# Reading a minibinder's interface with a universal stress protein

The starting design was a 78-residue minibinder that laid its strands against a universal stress protein from Zetaproteobacteria.

Target sequence: MIRSGKIVVPTDFTEQSSEALRRACVLAKKFDAEVHLVHVIDPSLYFETDMISIMPLDEISEAQHEGAKKRLDEQAATVDCPVITHLEDAVTEAARTISIFAGKMDADLIVIGRHGRQGMLEHMLLGSTVERVVRYAPCSVLVAMPHGLVGAAEAE

Starting design: SGIRAVIEKIDLEDENPNSVFLWVELYDEDGELLVADDVIAQKVDEGVYEAVMVDKDDNVYVLTIYDDGGDYSADVEQ

Modelled complex:
């Protein structure tokens, strides 16, 4: 399973990605692997704010990168294993960028968080980004459920 | 080991030929549920896949998963 000793953890700074990071650290300790925490900046997600009307585009980009780096460092500090942080600019979309990054790193595993189940109206869905990461992944993928074990009712 | 796996394949629209998406439940010898989760298992040979699972107590399970004509089973190591 773990051969090169590299685990990639994509993060969007949510509780789901924090659980993914925590599980990656458990695996890293067991298999003596490196944890690589990566955030993908997608400029299309930021164009929906009013920042373009009040700042030049180059200043908006610099602010996005500075803020993301700070959040990466803060998230890395939440676990007690060594974490190497990476900031990647999306070329097309986040899922493809994550998969390309994992391939370049020769990663053994991607650990990615997903939305938990929320009542009877929620179906078991991976979410579009997670589903695309699974589709493109050059290696195994562990999808981390929020709050640990998902209820046994879904096993029926 | 004495860990028993219950496995169902989850069909995706555009499936990767080098992996399989599964729902996996692991039970101990007393029939108690250890972990249940979605698993993306990577193909390592024809009809053979590998995956890892982590439970709420941070126990790690290494799975060797076999596909016998659409019937999935696993050998589980802790």
């Amino acid at each position: 399973m773990i051969r090169s000793g590299k685990i990639v953890v994509p993060t969007d700074f949510t509780e789901q990605s924090s659980e993914a990071l925590r599980r990656a650290c458990v695996l890293a300790k067991k298999f003596d692997a490196e944890v690589h925490l990566v955030h993908v900046i997608d400029p299309s997600l930021y164009f929906e704010t009013d920042m373009i009307s009040i700042m030049p585009l180059d200043e908006i980009s610099e602010a996005q990168h500075e803020g993301a780096k700070k959040r990466l460092d803060e998230q890395a500090a939440t676990v007690d294993c060594p974490v190497i942080t990476h900031l990647e600019d999306a070329v097309t979309e986040a899922a493809r960028t994550i998969s390309i990054f994992a391939g370049k790193m020769d990663a053994d595993l991607i650990v990615i968080g997903r939305h938990g189940r929320q009542g009877m109206l929620e179906h078991m869905l991976l979410g579009s980004t997670v589903e695309r990461v699974v589709r493109y992944a050059p290696c195994s993928v562990l999808v981390a459920m929020p709050h640990g074990l998902v209820g046994a009712a879904e096993a029926e | 080991s004495g860990i028993r796996a219950v496995i169902e394949k989850i069909d995706l629209e555009d499936e990767n030929p080098n992996s399989v998406f599964l729902w996996v439940e692991l039970y101990d010898e007393d029939g108690e549920l250890l972990v249940a989760d979605d698993v993306i298992a990577q193909k390592v040979d024809e009809g053979v896949y590998e995956a890892v699972m982590v439970d709420k107590d941070d126990n790690v399970y290494v799975l060797t998963i076999y596909d016998d004509g659409g019937d999935y089973s696993a050998d589980v190591e802790q």

On the binder's third strand, I40 touched target V134 and V141, Q42 met target C139 and S140, and D37 and D38 formed salt bridges with target R23 and R114, respectively. Binder V52, V54 and V60 gathered around L27 on a target helix. All structures and binding effects described here are computed estimates, which experiments would have to confirm.

## The second and fifth strands

Trial 1 made the replacement D67->E, lengthening a fifth-strand side chain that had no lasting contact with the target. Predicted binding was essentially unchanged, so the starting design remained the baseline, the best design so far against which each trial was judged. The glutamate found no partner either, which probably explains the indifference.

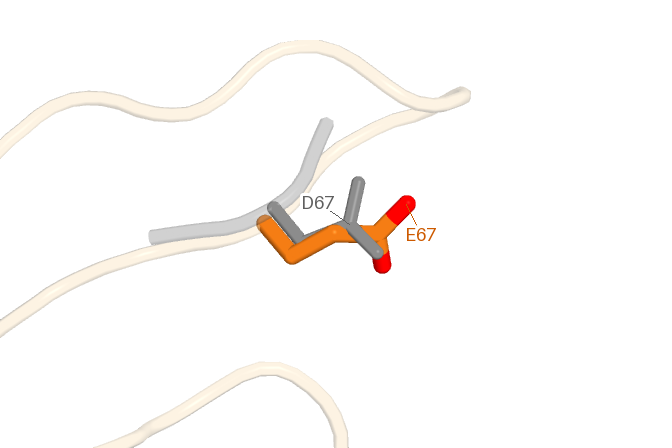
Binder D67->E is shown with the old side chain gray and the new one orange; target residues, blue in close-ups, are too distant to appear. Throughout, dashed lines are the polar contacts of just the one model drawn; the description keeps to bonds found in a majority of the models.

Trial 2, F21->Y, added a hydroxyl to a second-strand ring that rested on target L126. It ranked about level with the baseline and was not kept. The binder shifted, and the tyrosine only grazed target R114, suggesting that the hydroxyl had little to offer.

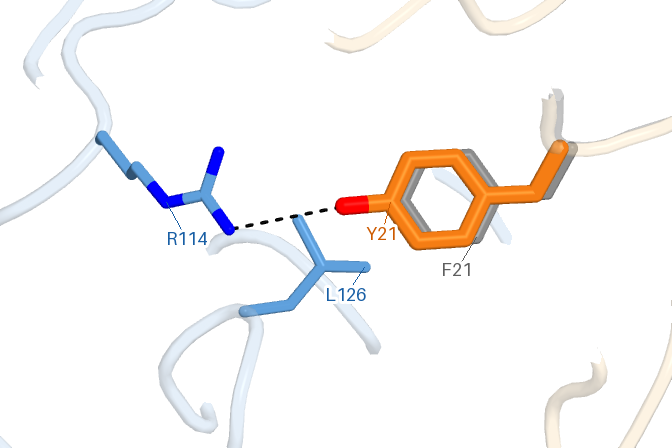
Binder F21->Y is shown with target R114 and L126.

In trial 3, D58->F removed a fifth-strand carboxylate that paired with target R22 and lay against target V26. The variant was predicted to bind more weakly. It could not be placed reliably on the target, so the lost charge pairing is only a plausible cause.

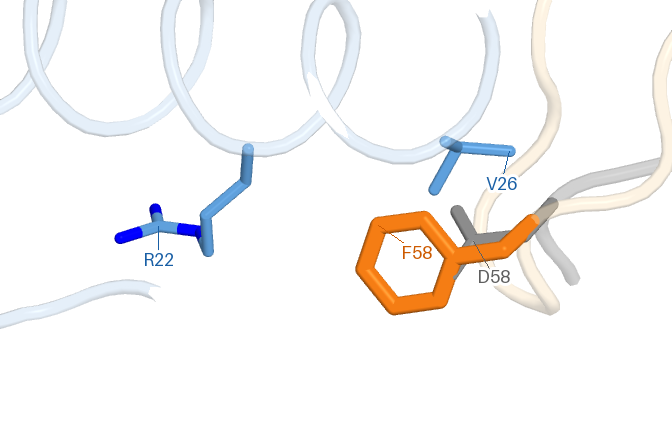
Binder D58->F appears beside target R22 and V26.

## The binder's loops

Trial 4 introduced L33->Y in a loop where the leucine had no consistent target contact. The predicted effect was large and positive, and this design became the baseline. Y33 settled against V150 in the target's tail. Binder W23 gained contacts with target M145 and V150, and binder F21 with target V134, while binder D14 eased away from target R135. The broad ring may have reached a nonpolar surface that leucine missed, helping seat the second strand as well.

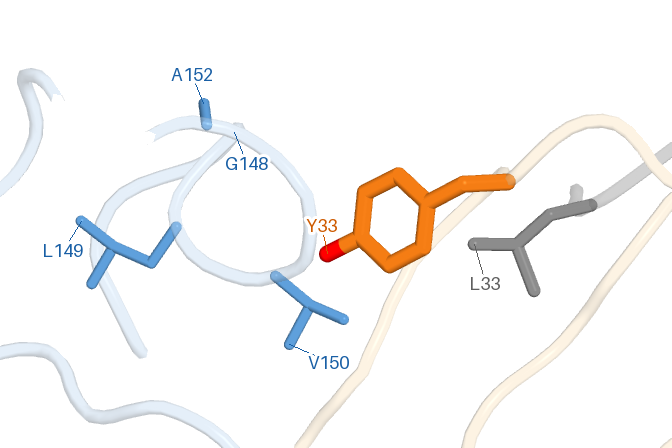
Binder L33->Y is shown with target G148, L149, V150 and A152.

Trial 5, Y33->I, exchanged the ring on target V150 for a branched aliphatic side chain. It ranked far worse. Isoleucine merely brushed target E154, and although some contacts formed elsewhere, binder F21, W23 and D37 lost their packing on target V134, V150 and L142, respectively. Hydrophobic character alone was apparently not enough.

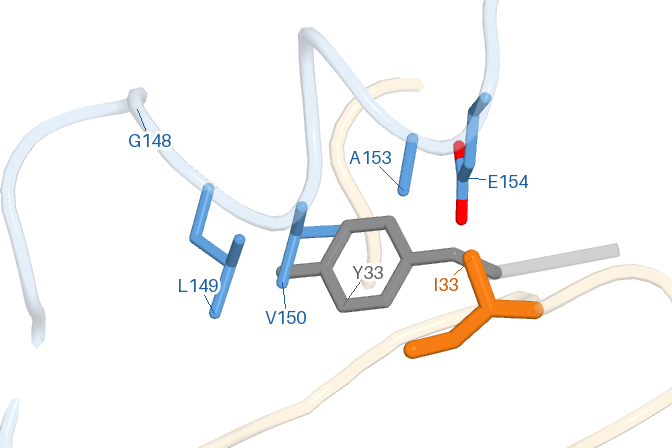
Binder Y33->I appears with target residues including L149, V150 and E154.

In another loop, trial 6 applied D14->Y to an aspartate that now only skimmed target R135. The replacement was expected to hurt. Tyrosine did lie against that arginine, but binder D37 lost contact with target V143, so the local gain may have come at the expense of the fit elsewhere.

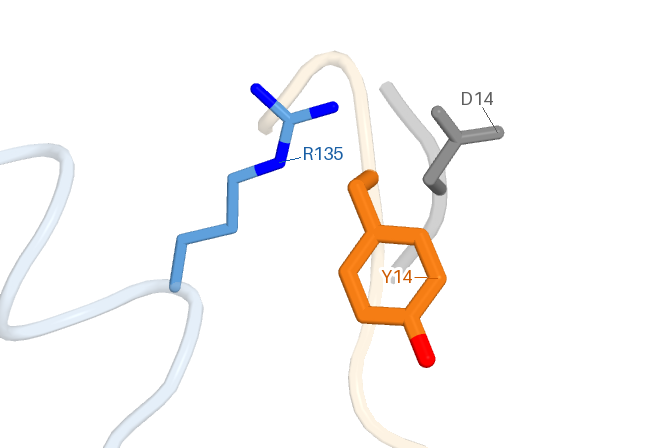
Binder D14->Y is shown beside target R135.

## The third strand

Trial 7 tested D37->F. Besides its salt bridge to target R23, the aspartate touched target L142 and V143 and hydrogen-bonded to the backbone of target M145. Predicted binding was much weaker. The binder moved, leaving F37 without a stable contact, and binder F21, W23 and Y33 lost their packing on target V134, M145 and V150. A phenyl ring can supply neither of the polar interactions, which probably helped hold the strand in position.

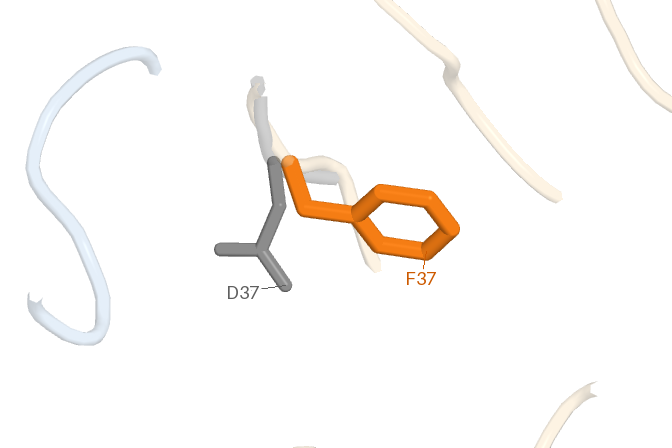
Binder D37->F is shown with the old binder laid onto the new pose and no target residue near enough to draw.

Trial 8, Q42->F, replaced a glutamine that lay against target C139 and S140 and hydrogen-bonded to the former's backbone. The design ranked worse. The ring kept both neighbors and added target P138, and the binder's backbone bond to target S140 survived. However, the side-chain hydrogen bond was gone, as was a salt bridge from binder E50 to target R3. Extra packing seemingly did not repay those losses.

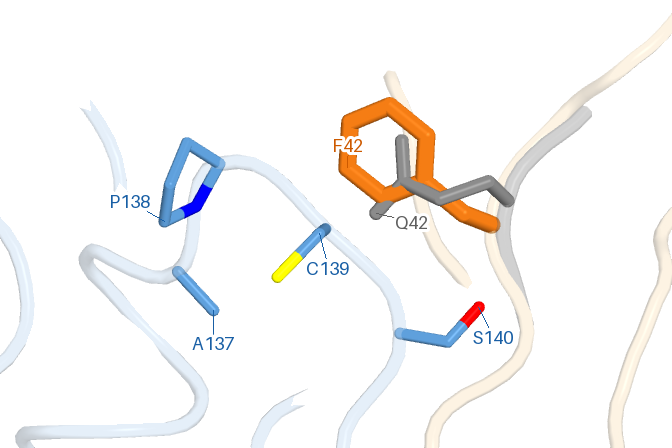
Binder Q42->F appears with target A137, P138, C139 and S140.

## Around target R135 and the target's tail

In trial 9, D14->E lengthened the acid that lightly touched target R135. The predicted effect was strongly negative. Glutamate made similarly faint contact, while binder D37 parted from target V143 and binder E50 from target R3. The local contacts do not explain so large a penalty.

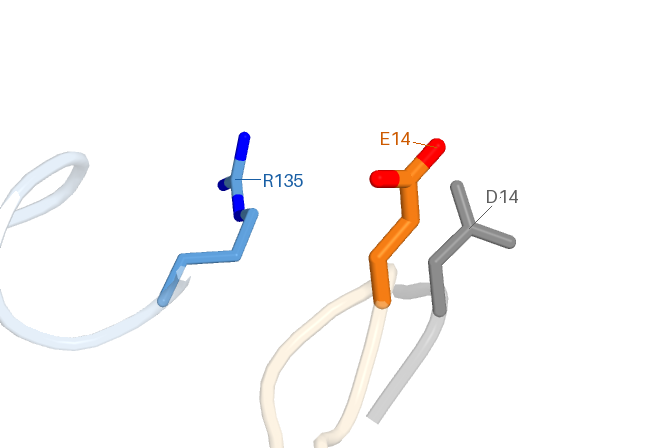
Binder D14->E is shown with target R135.

Trial 10, D14->W, put an indole in place of the same aspartate at the edge of target R135. This variant was predicted to bind more weakly than the baseline. Tryptophan leaned on the arginine and binder V62 reached target F31, but binder Y33 and A36 left target V150, and binder F21 left target V134. Since every longer residue tried here ranked below aspartate, the loop may suit a compact side chain.

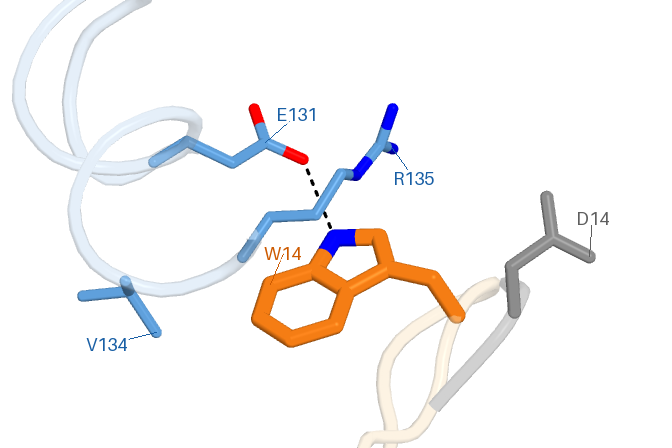
Binder D14->W appears beside target E131, V134 and R135.

Trial 11 made Y33->N, swapping the ring on target V150 for a small amide. It ranked far worse. Asparagine scarcely reached target L149 and V150, and binder D37 lost its packing on target L142 and V143 along with its hydrogen bond to target M145. This suggests that the ring also supported the nearby strand.

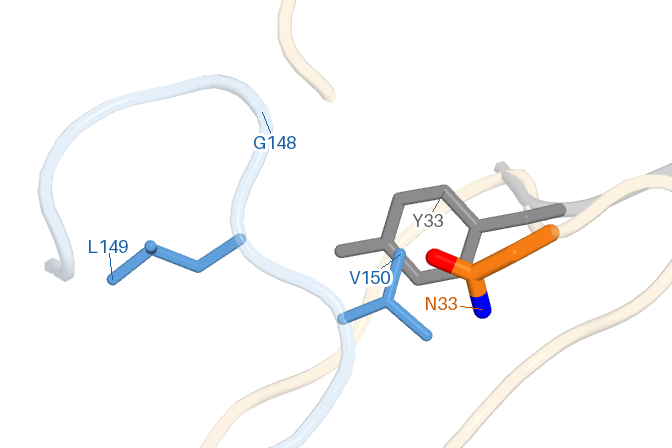
Binder Y33->N is shown with target G148, L149 and V150.

In trial 12, D37->M substituted a flexible, neutral side chain for the acid that engaged target R23, L142, V143 and M145. The replacement was expected to hurt badly. No dependable binding arrangement emerged, but together with the phenylalanine result, the outcome points to a need for aspartate's polar interactions.

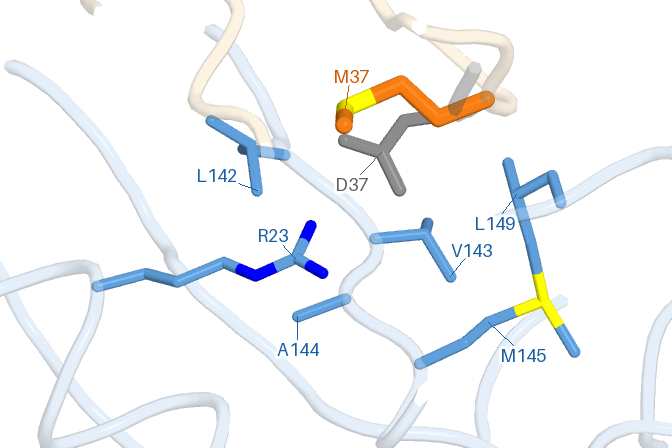
Binder D37->M appears with target residues including R23, L142, V143 and M145.

Trial 13, Y33->F, removed only the hydroxyl from the ring resting on target V150. The ranking hardly moved, and tyrosine stayed. Phenylalanine preserved that contact, though binder W23 lost its own with the same valine. Set beside leucine, isoleucine and asparagine, this implies that the aromatic ring mattered and the hydroxyl was dispensable.

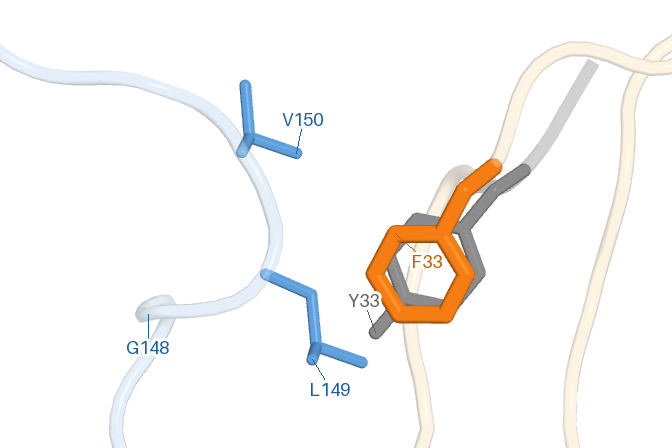
Binder Y33->F is shown beside target G148, L149 and V150.

Trial 14 reversed a charge with E8->R, at a first-strand position lacking any regular target contact. The predicted effect was negative. Arginine formed a salt bridge with target E156 and binder D14 regained packing on target R135, but binder A36 and D37 lost target V150 and V143, respectively. A charge pair at a probably mobile chain end may have been worth less than the packing given up.

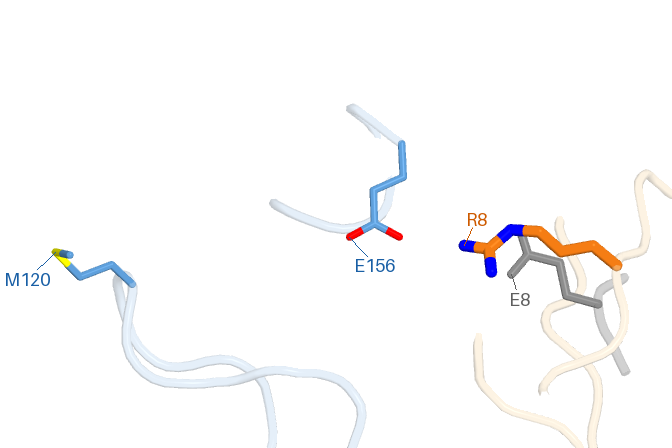
Binder E8->R appears with target M120 and E156.

## Along the paired strands

Trial 15 tested D38->M on the third strand. In the baseline, this aspartate touched target V143 and shared a backbone hydrogen bond with it, but no longer had its original salt bridge to target R114. The variant was predicted to bind more tightly and became the baseline, now carrying L33->Y + D38->M. Methionine kept the backbone bond while reaching target H123, L126, V143 and M145, and the backbone of binder V54 gained a hydrogen bond to target R23. Covering this largely nonpolar patch probably outweighed the contacts lost elsewhere, including the salt bridge from binder E50 to target R3.

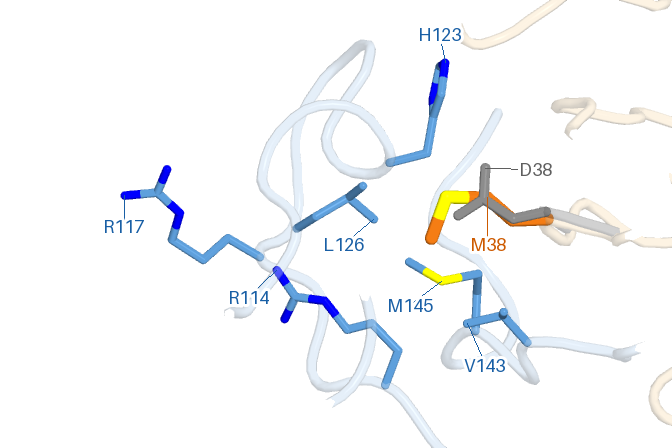
Binder D38->M is shown with target residues including R114, H123, L126, V143 and M145.

Trial 16, W23->Y, reduced the size of a second-strand aromatic lying against target H123 and M145. Its predicted effect was neutral, so tryptophan remained. Tyrosine held both contacts, binder M38 picked up target R114, and binder V54 lost its bond to target R23. Either ring seemed able to cover this surface.

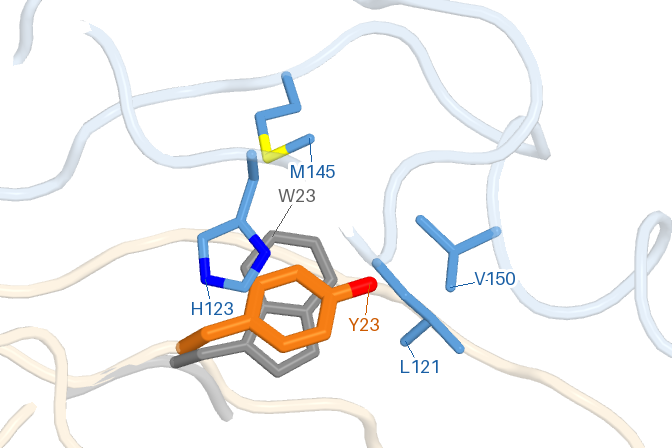
Binder W23->Y appears beside target L121, H123, M145 and V150.

In trial 17, I40->L moved the branch point of a side chain touching target V134 and V141, at a position whose backbone paired with the latter. The design ranked better and was adopted as the baseline. Leucine kept the same partners, while binder L12 gained packing on target R135 and binder F21 on target V143. Branching farther from the backbone may have let these surrounding residues settle closer.

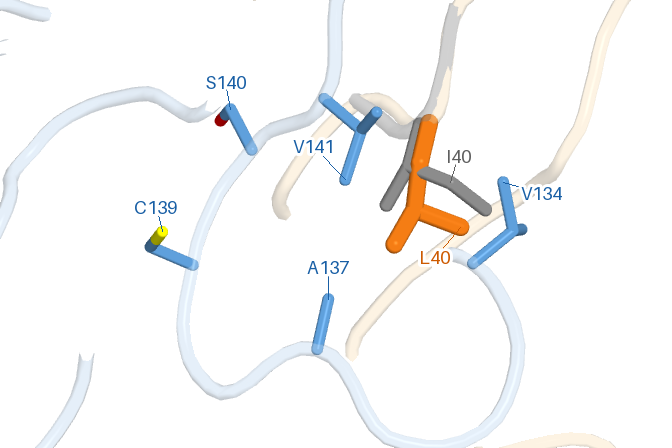
Binder I40->L is shown with target V134, A137, C139, S140 and V141.

Trial 18, M38->E, placed an acid where methionine now touched target L125, V143 and M145. Predicted binding was about the same, and methionine was retained. Glutamate kept the packing and backbone bond with target V143 and formed a salt bridge with target R114, while binder V54 lost its bond to target R23. Both residues are longer than aspartate, so reach may have mattered more than charge.

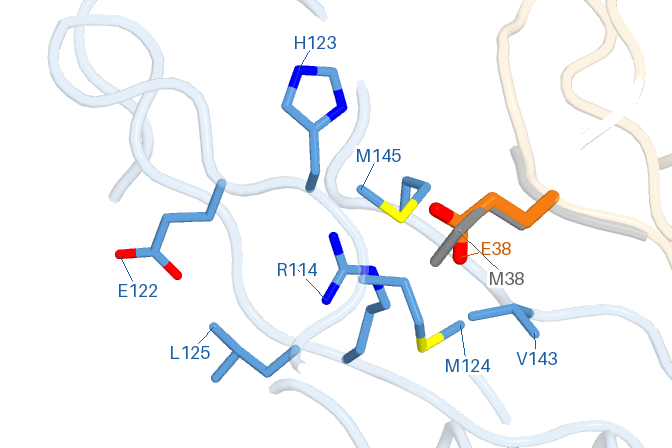
Binder M38->E appears with target residues including R114, L125, V143 and M145.

## The whole interface

The best design overall came from trial 17 and carried L33->Y + D38->M + I40->L. It ranked far better than the start, and its interface was modelled with confidence.

Final design: SGIRAVIEKIDLEDENPNSVFLWVELYDEDGEYLVADMVLAQKVDEGVYEAVMVDKDDNVYVLTIYDDGGDYSADVEQ

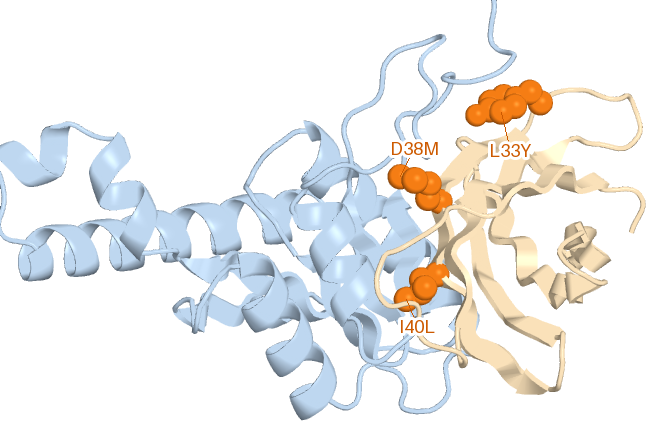
The final complex is shown with the target pale blue, the binder pale orange and the side chains that differ from the start as orange spheres.

The predictions favor a binder strand that pairs its backbone with target V141 and V143 and has polar anchors on either side. Those anchors are binder D37, for target R23 and the M145 backbone, and binder Q42, for the target C139 backbone. Between them, leucine is preferred to isoleucine at binder position 40. Position 38 suits a long side chain, either methionine for the nonpolar patch or glutamate for target R114.

Beside that strand, the predictions strongly favor tyrosine or phenylalanine at binder position 33, facing target V150, and accept either aromatic tried at positions 21 and 23. They also favor keeping binder D14 and D58, which paired with target R135 and R22 in the final model. Binder V52, V54 and V60 covered the area around target L27, although no alternatives were tested there.

The replacements predicted to be worth avoiding are nonpolar residues in place of binder D37, Q42 or D58, nonaromatic residues at position 33, larger side chains at position 14, and arginine at position 8. Several of these made a new contact and still ranked worse, so any added contact should be weighed against what the rest of the interface gives up.